The target is an ASCH domain-containing protein: MKALTVQQPWAWAIMHGGKTIENRTQNWKYRGPLAIHAGARWSDRGAVSEVVDDAWAKHGGGRVRWDRLGFPMGAIVGVVDLVDVHPESGCCTPWGESAYVEHGGRERRRIVHLVLENPRPLPAPYPCSGALGLWTPPQDIVDHLVTESAGIG

The starting binder is a nanobody, numbered sequentially along its chain: QVQLQESGGGLVQAGDSLRLSCAASGRTFSIYVMGWFRQAPGKEREFVAGIRLSDGGTHYADFVKGRFTISRDNVKNTVYLQMNSLKPEDTAVYYCAAGHWVPGVESPSQWSYWGQGTQVTVSS

Predicted starting complex, target first:
């Protein structure tokens, strides 16, 4: 099982907010179960995103104000299925972006859309460190995720 | 399975201070946020304060106005509510709450675990 580190509130949006597309610049070959790890850093861009605000209004509690306090960080929060990866081509709105993402002075790369399905939130987040890109959790974490996600569709 | 036990309630005079404690036990490794609610007779349960256990980030209800401070001891799995400048309108049962994922911290329905409550009474 592979994992991907995602900043909050984007990780919430994947697990609970109907976010079906993750935007990256690597065209990974992996398909299958993908653990979503909420990173240690908060995304200010995500916090002011109109798409996230719409998702909160629809899925998160309506008129209840959200607060960054209540979002798990530094933890795996659930599992999804990574079913497709394709280059951006004016597709996958509203979650799919078309804007270029620059990575530390390297050549600019076209955005790719990771298509995510079947979000399965953990009953309780699992604390652990993340990593850049697509990474493999330690086996004890993988075993925990398989056990905790097996009974929940 | 998380159990929460409040302590430290009692009867005090207006202007006094009081410190509440809430100890968590059971499967506590994944509790990310703890907090305090209060309920006066005939009133709805209302949010007082919350703390994220990973980094100590806090959120307070507007009525607190700097009078209350929430803090944590992660070694003991305990949070505290320091209540200063107490007023008769602070009289309530104070409940500890805990959760794994509580994006709407002021909503009681977002919290997974609850303590039994501890009475705080402030006389004039």
């Amino acid at each position: 099982m592979k994992a991907l580190t995602v900043q909050q509130p984007w990780a919430w949006a994947i697990m609970h907010g109907g976010k079906t597309i993750e935007n990256r610049t690597q065209n990974w070959k992996y398909r299958g179960p993908l653990a979503i790890h909420a990173g240690a850093r908060w995304s200010d861009r995500g916090a002011v995103s109109e798409v996230v605000d719409d998702a909160w209004a629809k899925h998160g509690g309506g008129r209840v104000r959200w607060d960054r306090l209540g979002f798990p960080m530094g933890a795996i929060v659930g599992v999804v299925d990574l079913v497709d990866v394709h280059p951006e081509s004016g597709c996958c709105t509203p979650w799919g972006e078309s804007a270029y993402v620059e990575h530390g002075g390297r050549e600019r790369r076209r955005i790719v859309h990771l298509v995510l399905e079947n979000p399965r939130p953990l009953p309780a987040p699992y604390p652990c460190s993340g990593a850049l890109g697509l990474w493999t959790p330690p086996q004890d974490i993988v075993d925990h995720l398989v056990t905790e996600s097996a009974g929940i569709g | 399975q998380v159990q929460l036990q409040e302590s430290g309630g009692g009867l005090v005079q207006a202007g006094d201070s009081l410190r509440l404690s809430c100890a968590a036990s059971g499967r506590t490794f994944s509790i990310y946020v703890m907090g305090w609610f209060r309920q006066a007779p005939g009133k709805e349960r209302e949010f007082v304060a919350g703390i994220r256990l990973s980094d100590g980030g806090t959120h307070y209800a507007d009525f607190v106005k700097g009078r209350f401070t929430i803090s944590r001891d992660n070694v003991k799995n305990t949070v505290y509510l320091q209540m200063n400048s107490l007023k008769p309108e602070d009289t309530a049962v104070y409940y500890c709450a805990a959760g794994h994922w509580v994006p709407g911290v002021e909503s009681p329905s977002q919290w997974s675990y609850w303590g039994q409550g501890t009475q705080v009474t402030v006389s004039s």

All structures and binding effects described here are computed predictions rather than laboratory measurements.

## Mutant 1: R52S

Problem: Is R52S, in the binder's CDR2, a good or a bad idea for predicted binding?

Solution: A good idea; predicted affinity rises. R52 hydrogen bonds to the backbone of target R68 and L69 and rests against L69. Serine gives up those bonds but still touches L69, which binder H59 now reaches too. The long arginine may cost more than its bonds repay, perhaps because its positive charge lies near target R68. This mutant becomes the reference, the design on which further substitutions are made and judged.

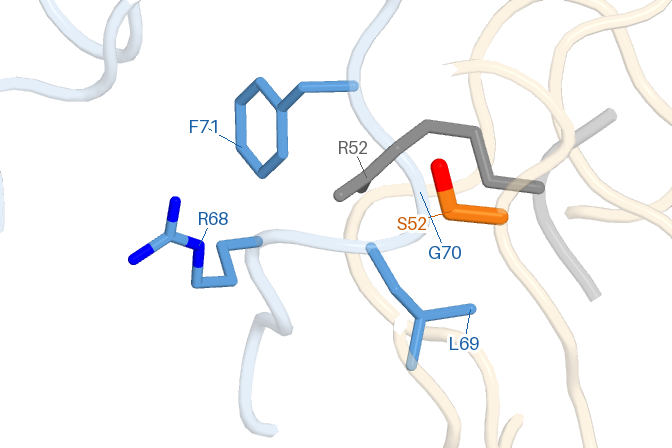
R52S beside target R68, L69 and G70, with the old side chain gray, the new one orange and target residues blue. Throughout, dashed lines are the polar contacts of just the one model drawn; the text follows the consensus of the predictions, so the two can differ.

## Mutant 2: S30K

Problem: How does S30K, in CDR1, look for binding?

Solution: Very poor; predicted binding deteriorates sharply. Binder S30 sits against target A124 and P125, whereas the lysine mutant cannot be placed reliably on the target. A long, charged side chain probably fits badly against these two nonpolar residues, which offer it no countercharge. The reference keeps S30.

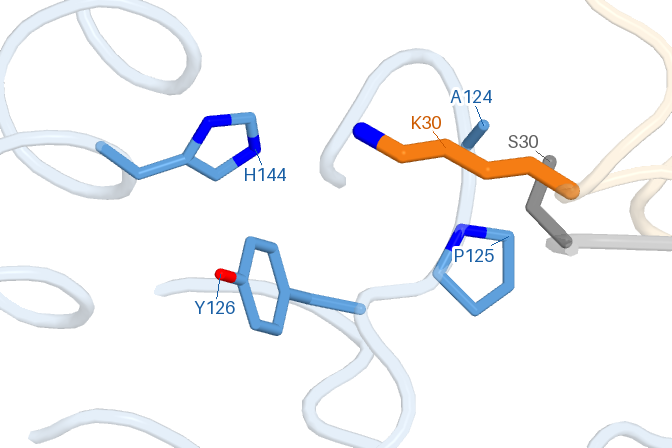
S30K near target A124, P125, Y126 and H144.

## Mutant 3: H100T and V105Y

Problem: Would you expect H100T and V105Y, together in CDR3, to loosen the binder's modelled hold?

Solution: No, they are predicted to tighten it greatly. H100 touches target A124 and P125, while threonine keeps only P125. At binder position 105, tyrosine preserves valine's contacts with target D67 and L69, reaches R65 and adds a hydrogen bond to D67.

Elsewhere, binder F29 shifts from target P127 to A124, binder Q110 meets target W56, and binder H59 loses both its hydrogen bond to D67 and its contact with L69. Tyrosine's broad ring and polar tip plausibly suit this partly charged loop, but the gain belongs to the pair. Both substitutions enter the reference.

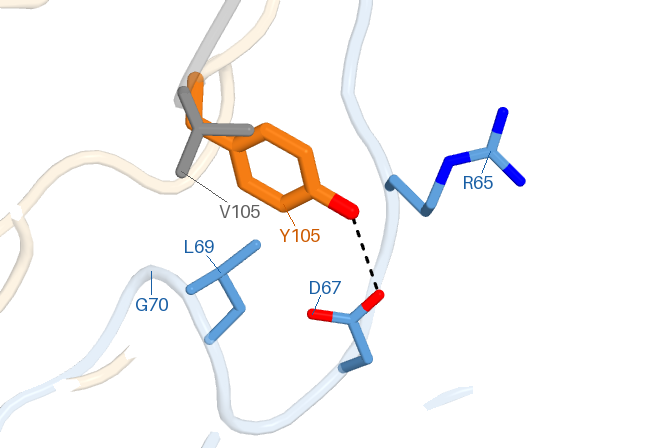
V105Y with target R65, D67, L69 and G70.

## Mutant 4: Y105K

Problem: If Y105K were adopted in CDR3, would it be worth keeping?

Solution: No, computed binding declines steeply. Lysine forms a salt bridge with target D67 and still touches L69, but loses tyrosine's packing against R65 and D67. A charge pair at a protein surface competes with water, and here it apparently cannot replace the ring. Y105 stays.

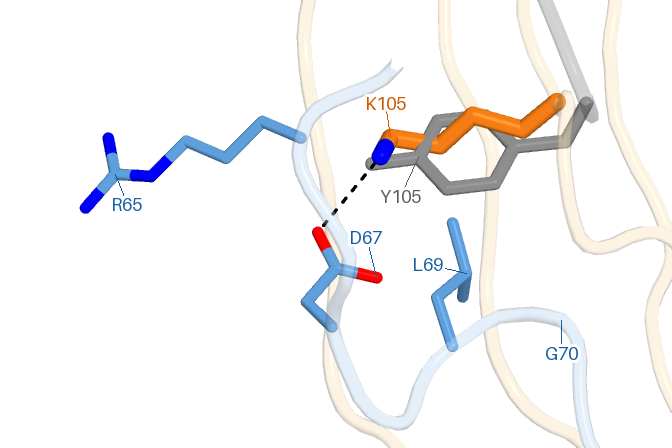
Y105K with target R65, D67, L69 and G70.

## Mutant 5: Y32W

Problem: Should Y32W, in CDR1, go into an affinity-maturation round?

Solution: Yes; it is predicted to boost binding. In the reference, Y32 lies against target P72 and P125. Tryptophan keeps both and also reaches A75 and P127. Prolines pack well against aromatic faces, so the larger ring likely covers this nonpolar patch more fully. W32 is carried forward.

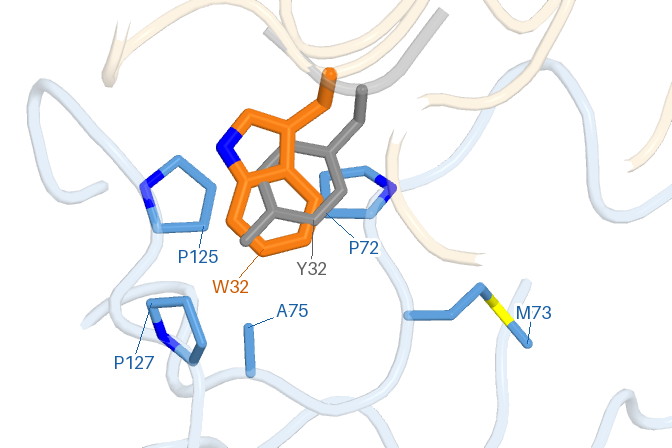
Y32W among target P72, A75, P125 and P127.

## Mutant 6: P103Y

Problem: After P103Y in CDR3, does predicted binding go down?

Solution: Yes, it is expected to go down a long way. Binder P103 nestles against target W56 and F71, and its backbone hydrogen bonds to that of target R65. With tyrosine, no dependable bound arrangement emerges. The larger ring may crowd the target's aromatic residues, and losing proline may also change the shape of the loop. The reference retains P103.

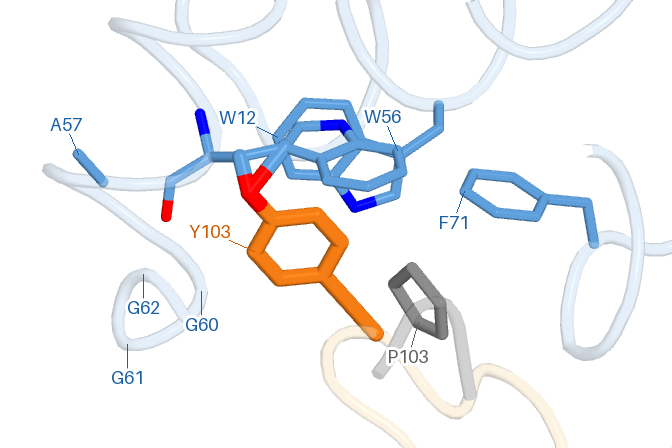
P103Y near target W12, W56 and F71.

## Mutant 7: G50N

Problem: G50N in CDR2: good idea or bad idea?

Solution: Good idea; modelled affinity rises. G50 only grazes target L69, whereas asparagine hydrogen bonds to its backbone. Binder S54 also gains packing against target M73 and a hydrogen bond to its backbone, and binder P103 picks up target W66. In exchange, binder V33 leaves L69, and binder P103 and Y105 lose hydrogen bonds to target R65. The benefit may come from the new amide, the wider resettling, or both. N50 joins the reference.

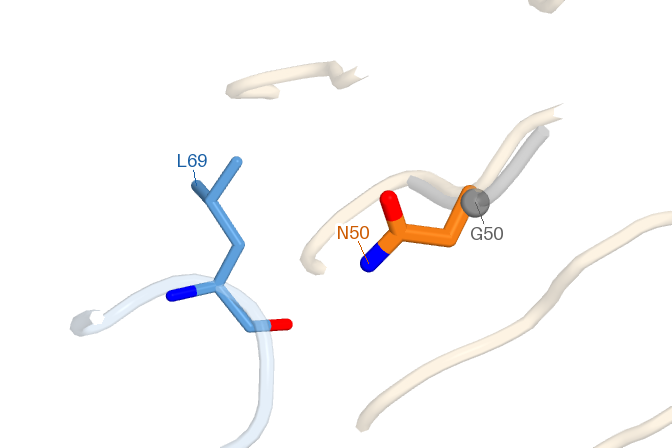
G50N beside target L69.

## Mutant 8: T58D

Problem: How does the CDR2 substitution T58D look for binding?

Solution: Unremarkable, with predicted binding about the same. Threonine and aspartate each just brush target L69. The position seems too peripheral for the added negative charge to matter, and the reference keeps T58.

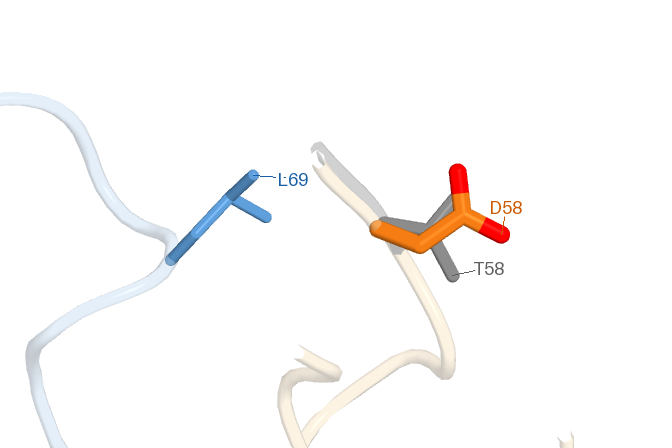
T58D beside target L69.

## Mutant 9: S30G

Problem: Would you expect S30G, in CDR1, to loosen the modelled hold on the target?

Solution: Yes, the predicted hold loosens greatly. S30 touches target A124 in the reference, and the glycine mutant has no trustworthy placement. Glycine cannot be too bulky, so lost packing or a more flexible CDR1 is a likelier cause. With lysine also faring badly, the position appears to favor a small side chain. S30 remains.

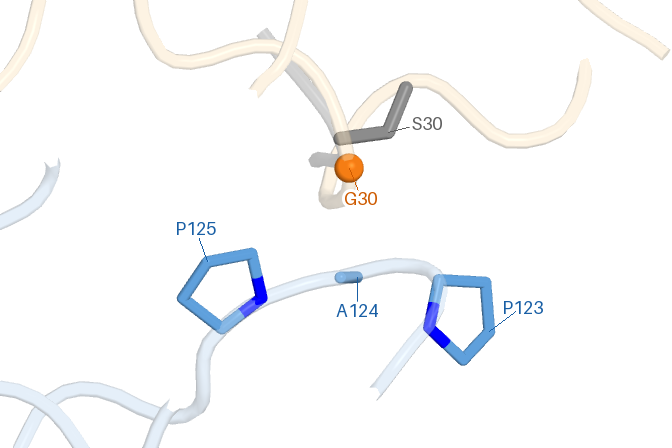
S30G near target P123, A124 and P125.

## Mutant 10: S54L

Problem: Would S54L, in CDR2, be worth keeping for binding purposes?

Solution: No, predicted binding falls heavily. Binder S54 fits against target M73 and hydrogen bonds to its backbone. With leucine, the structure of the complex is uncertain. Leucine has no hydroxyl to offer the backbone and may be too large for so close an approach. The reference is unchanged.

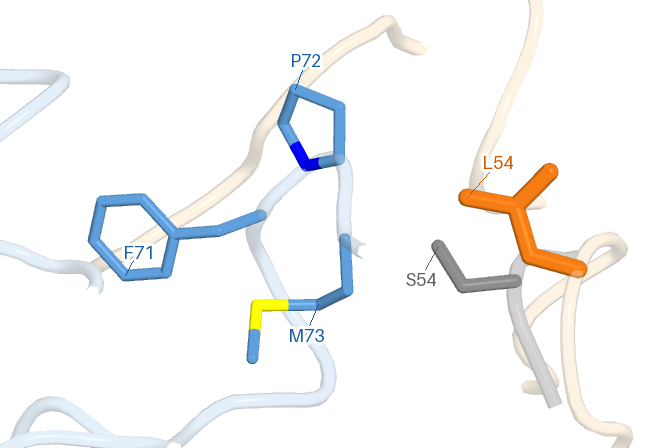
S54L laid onto the reference's pose, with target F71, P72 and M73.

## Mutant 11: W32Y

Problem: Does W32Y, restoring the original CDR1 residue, belong in a maturation round?

Solution: No; it is predicted to undermine binding severely. W32 spans target P72, A75, P125 and P127, while the tyrosine mutant finds no convincing fit. The direction agrees with mutant 5, again suggesting that the larger ring suits this patch. Yet tyrosine does allow a modelled complex in the earlier designs lacking N50, and the contacts do not explain why the loss is now so large. W32 stays.

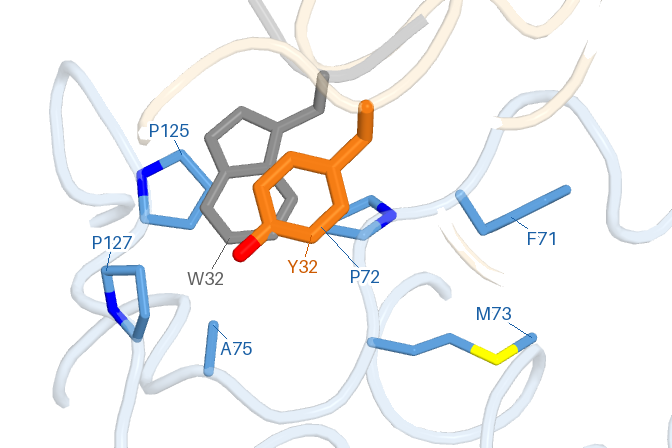
W32Y among target P72, A75, P125 and P127.

## Mutant 12: Y105N

Problem: Does computed binding go down after Y105N in CDR3?

Solution: Yes, the prediction is a steep drop. Y105 lies against target D67 and L69 and hydrogen bonds to D67. The asparagine mutant's contacts cannot be assigned with confidence. Asparagine can form hydrogen bonds but lacks tyrosine's reach and flat surface, so, as with lysine, polarity alone seems insufficient. The reference keeps Y105.

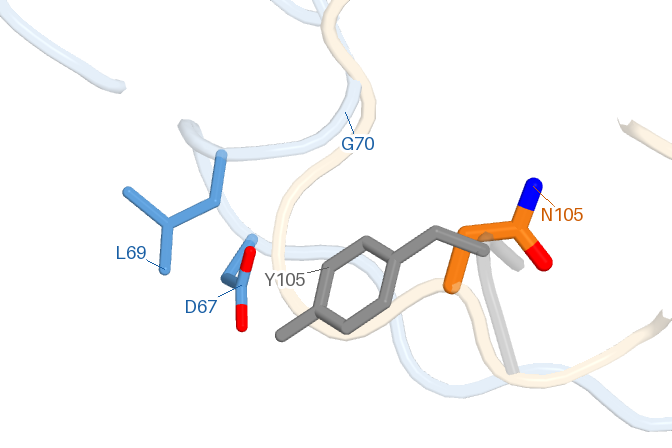
Y105N overlaid on the reference's pose, with target D67, L69 and G70.

## Mutant 13: W101F

Problem: Is W101F, in CDR3, a good or a bad idea?

Solution: A bad idea; predicted affinity drops sharply. Binder W101 touches target A11, W12, M15 and H16 in a helix, F71 and P72 in a loop, and V77 in a strand. Phenylalanine leaves the binding mode unresolved. Although still aromatic, its single ring is probably too small to bridge these parts of the fold. W101 is retained.

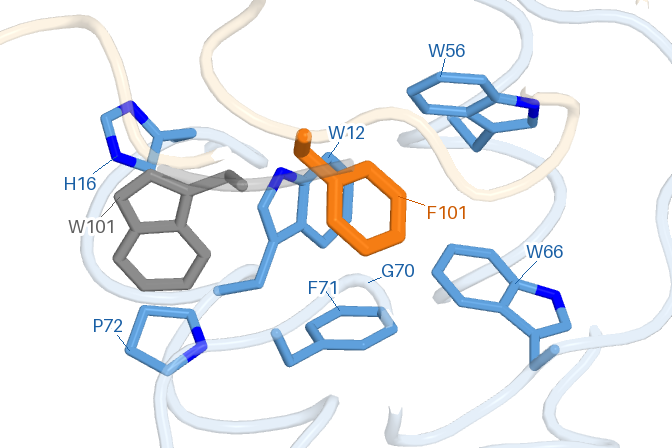
W101F among target W12, H16, F71 and P72.

## Mutant 14: S54I

Problem: How do the prospects look for S54I in CDR2?

Solution: Poor; modelled binding deteriorates greatly. Serine's packing and hydrogen bond at target M73 give way to a complex too uncertain to interpret. Isoleucine branches closer to the backbone than leucine, yet both fare badly, which points to their shared bulk or missing hydroxyl. S54 stays.

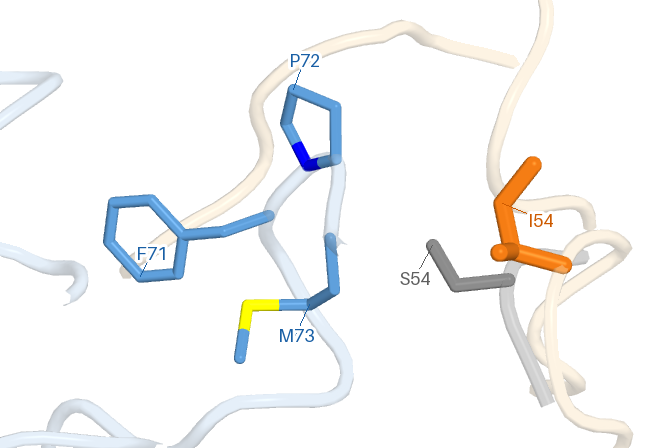
S54I laid onto the reference's pose, with target F71, P72 and M73.

## Mutant 15: S54F and P103I

Problem: Would you expect S54F in CDR2, combined with P103I in CDR3, to loosen the predicted hold?

Solution: Yes, it is computed to be far looser. F54 touches target A40 as well as M73, but loses serine's hydrogen bond to the M73 backbone. I103 keeps proline's contacts with target W56 and F71 and trades W66 for W12.

Binder H59 gains contact with target D67 and L69, including a hydrogen bond to D67. However, binder Y105 loses its own bond to D67, and binder W101 loses target A11 and M15. The added bulk may unseat these aromatic residues, though the blame cannot be divided between the substitutions. Neither is kept.

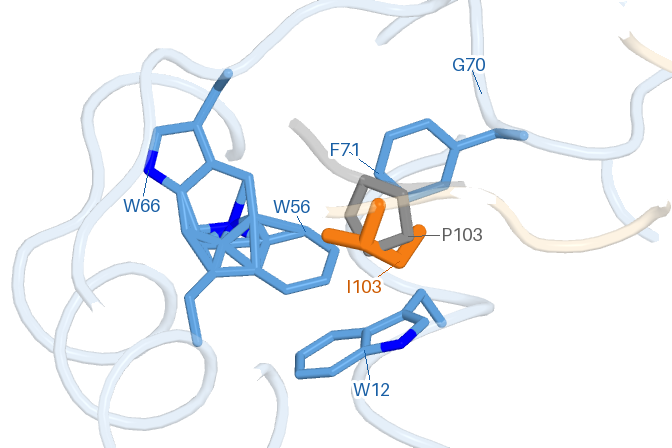
P103I among target W12, W56, W66 and F71.

## Mutant 16: W101V

Problem: If CDR3 took on W101V, would it be worth keeping?

Solution: No, expected binding declines drastically. Tryptophan reaches from the target helix around W12 across to P72 and V77, whereas the valine mutant yields no credible bound structure. Together with the phenylalanine result, this suggests that the site needs tryptophan's size and shape as well as a hydrophobic group. The reference keeps W101.

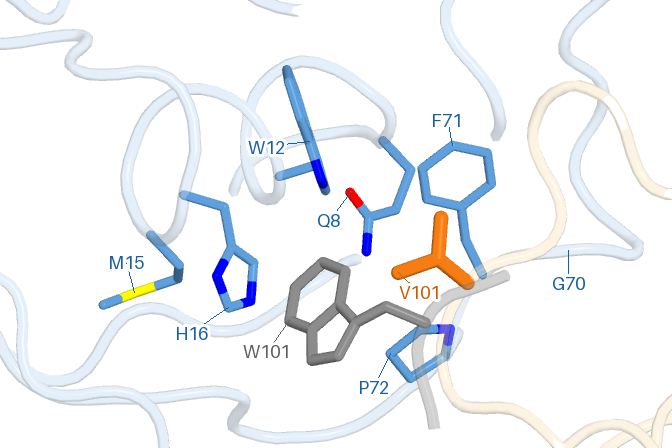
W101V overlaid on the reference's pose, with target W12, M15, H16, F71 and P72.

## Mutant 17: T58M

Problem: Should T58M, in CDR2, be included in affinity maturation?

Solution: It is optional; predicted binding seems essentially unaffected. Despite its length, methionine makes only glancing contact with target L69, as threonine does. Like aspartate, it apparently finds little to engage here. T58 remains in the reference.

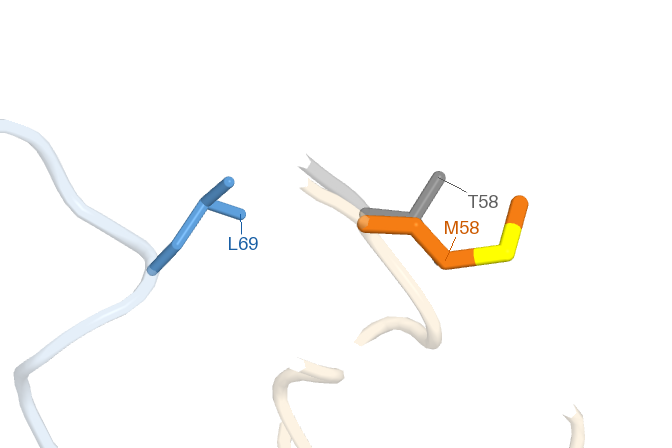
T58M beside target L69.

## Mutant 18: V102A

Problem: After V102A in CDR3, does modelled binding go down?

Solution: Yes, a large fall is predicted. Binder V102 forms a backbone-to-backbone hydrogen bond with target G70, and the alanine mutant cannot be positioned reliably. Alanine has the same backbone groups, so that contact does not explain the result. Valine's branched side chain may help hold the loop in shape between binder W101 and P103. V102 stays.

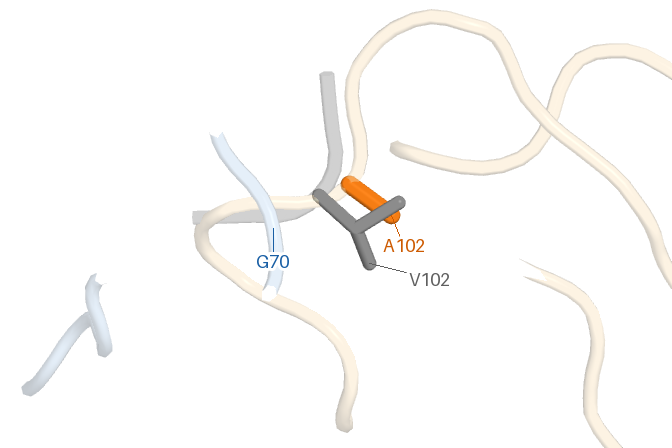
V102A beside target G70.

## The resulting design

The best design carries Y32W, G50N, R52S, H100T and V105Y. It is predicted to bind far better than the starting nanobody, and its interface is modelled with confidence.

Its sequence is: QVQLQESGGGLVQAGDSLRLSCAASGRTFSIWVMGWFRQAPGKEREFVANISLSDGGTHYADFVKGRFTISRDNVKNTVYLQMNSLKPEDTAVYYCAAGTWVPGYESPSQWSYWGQGTQVTVSS

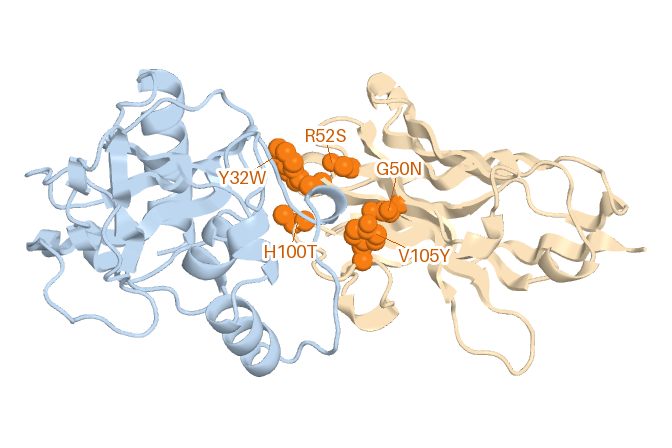
The whole final complex, with the target pale blue, the binder pale orange and the side chains that differ from the start as orange spheres.

## What this target wants from a binder

The predictions favor large aromatic side chains at three binder positions. W101 bridges the target's helix and the surface around P72, W32 covers its proline-rich patch, and Y105 combines packing with a hydrogen bond at target D67. Within CDR3, they also favor valine at 102, whose backbone pairs with target G70, and proline at 103, against target W56, W66 and F71.

Around these, the predictions favor compact polar residues on the binder: S30 against target A124, S52 against target L69, and N50 and S54 bonding to the target backbone at L69 and M73, respectively. Binder position 58 accepts threonine, aspartate or methionine about equally.

For predicted binding, the changes to avoid are smaller side chains at 32, 101 or 102, lysine or asparagine at 105, tyrosine at 103, bulky hydrophobic residues at 54, and lysine or glycine at 30.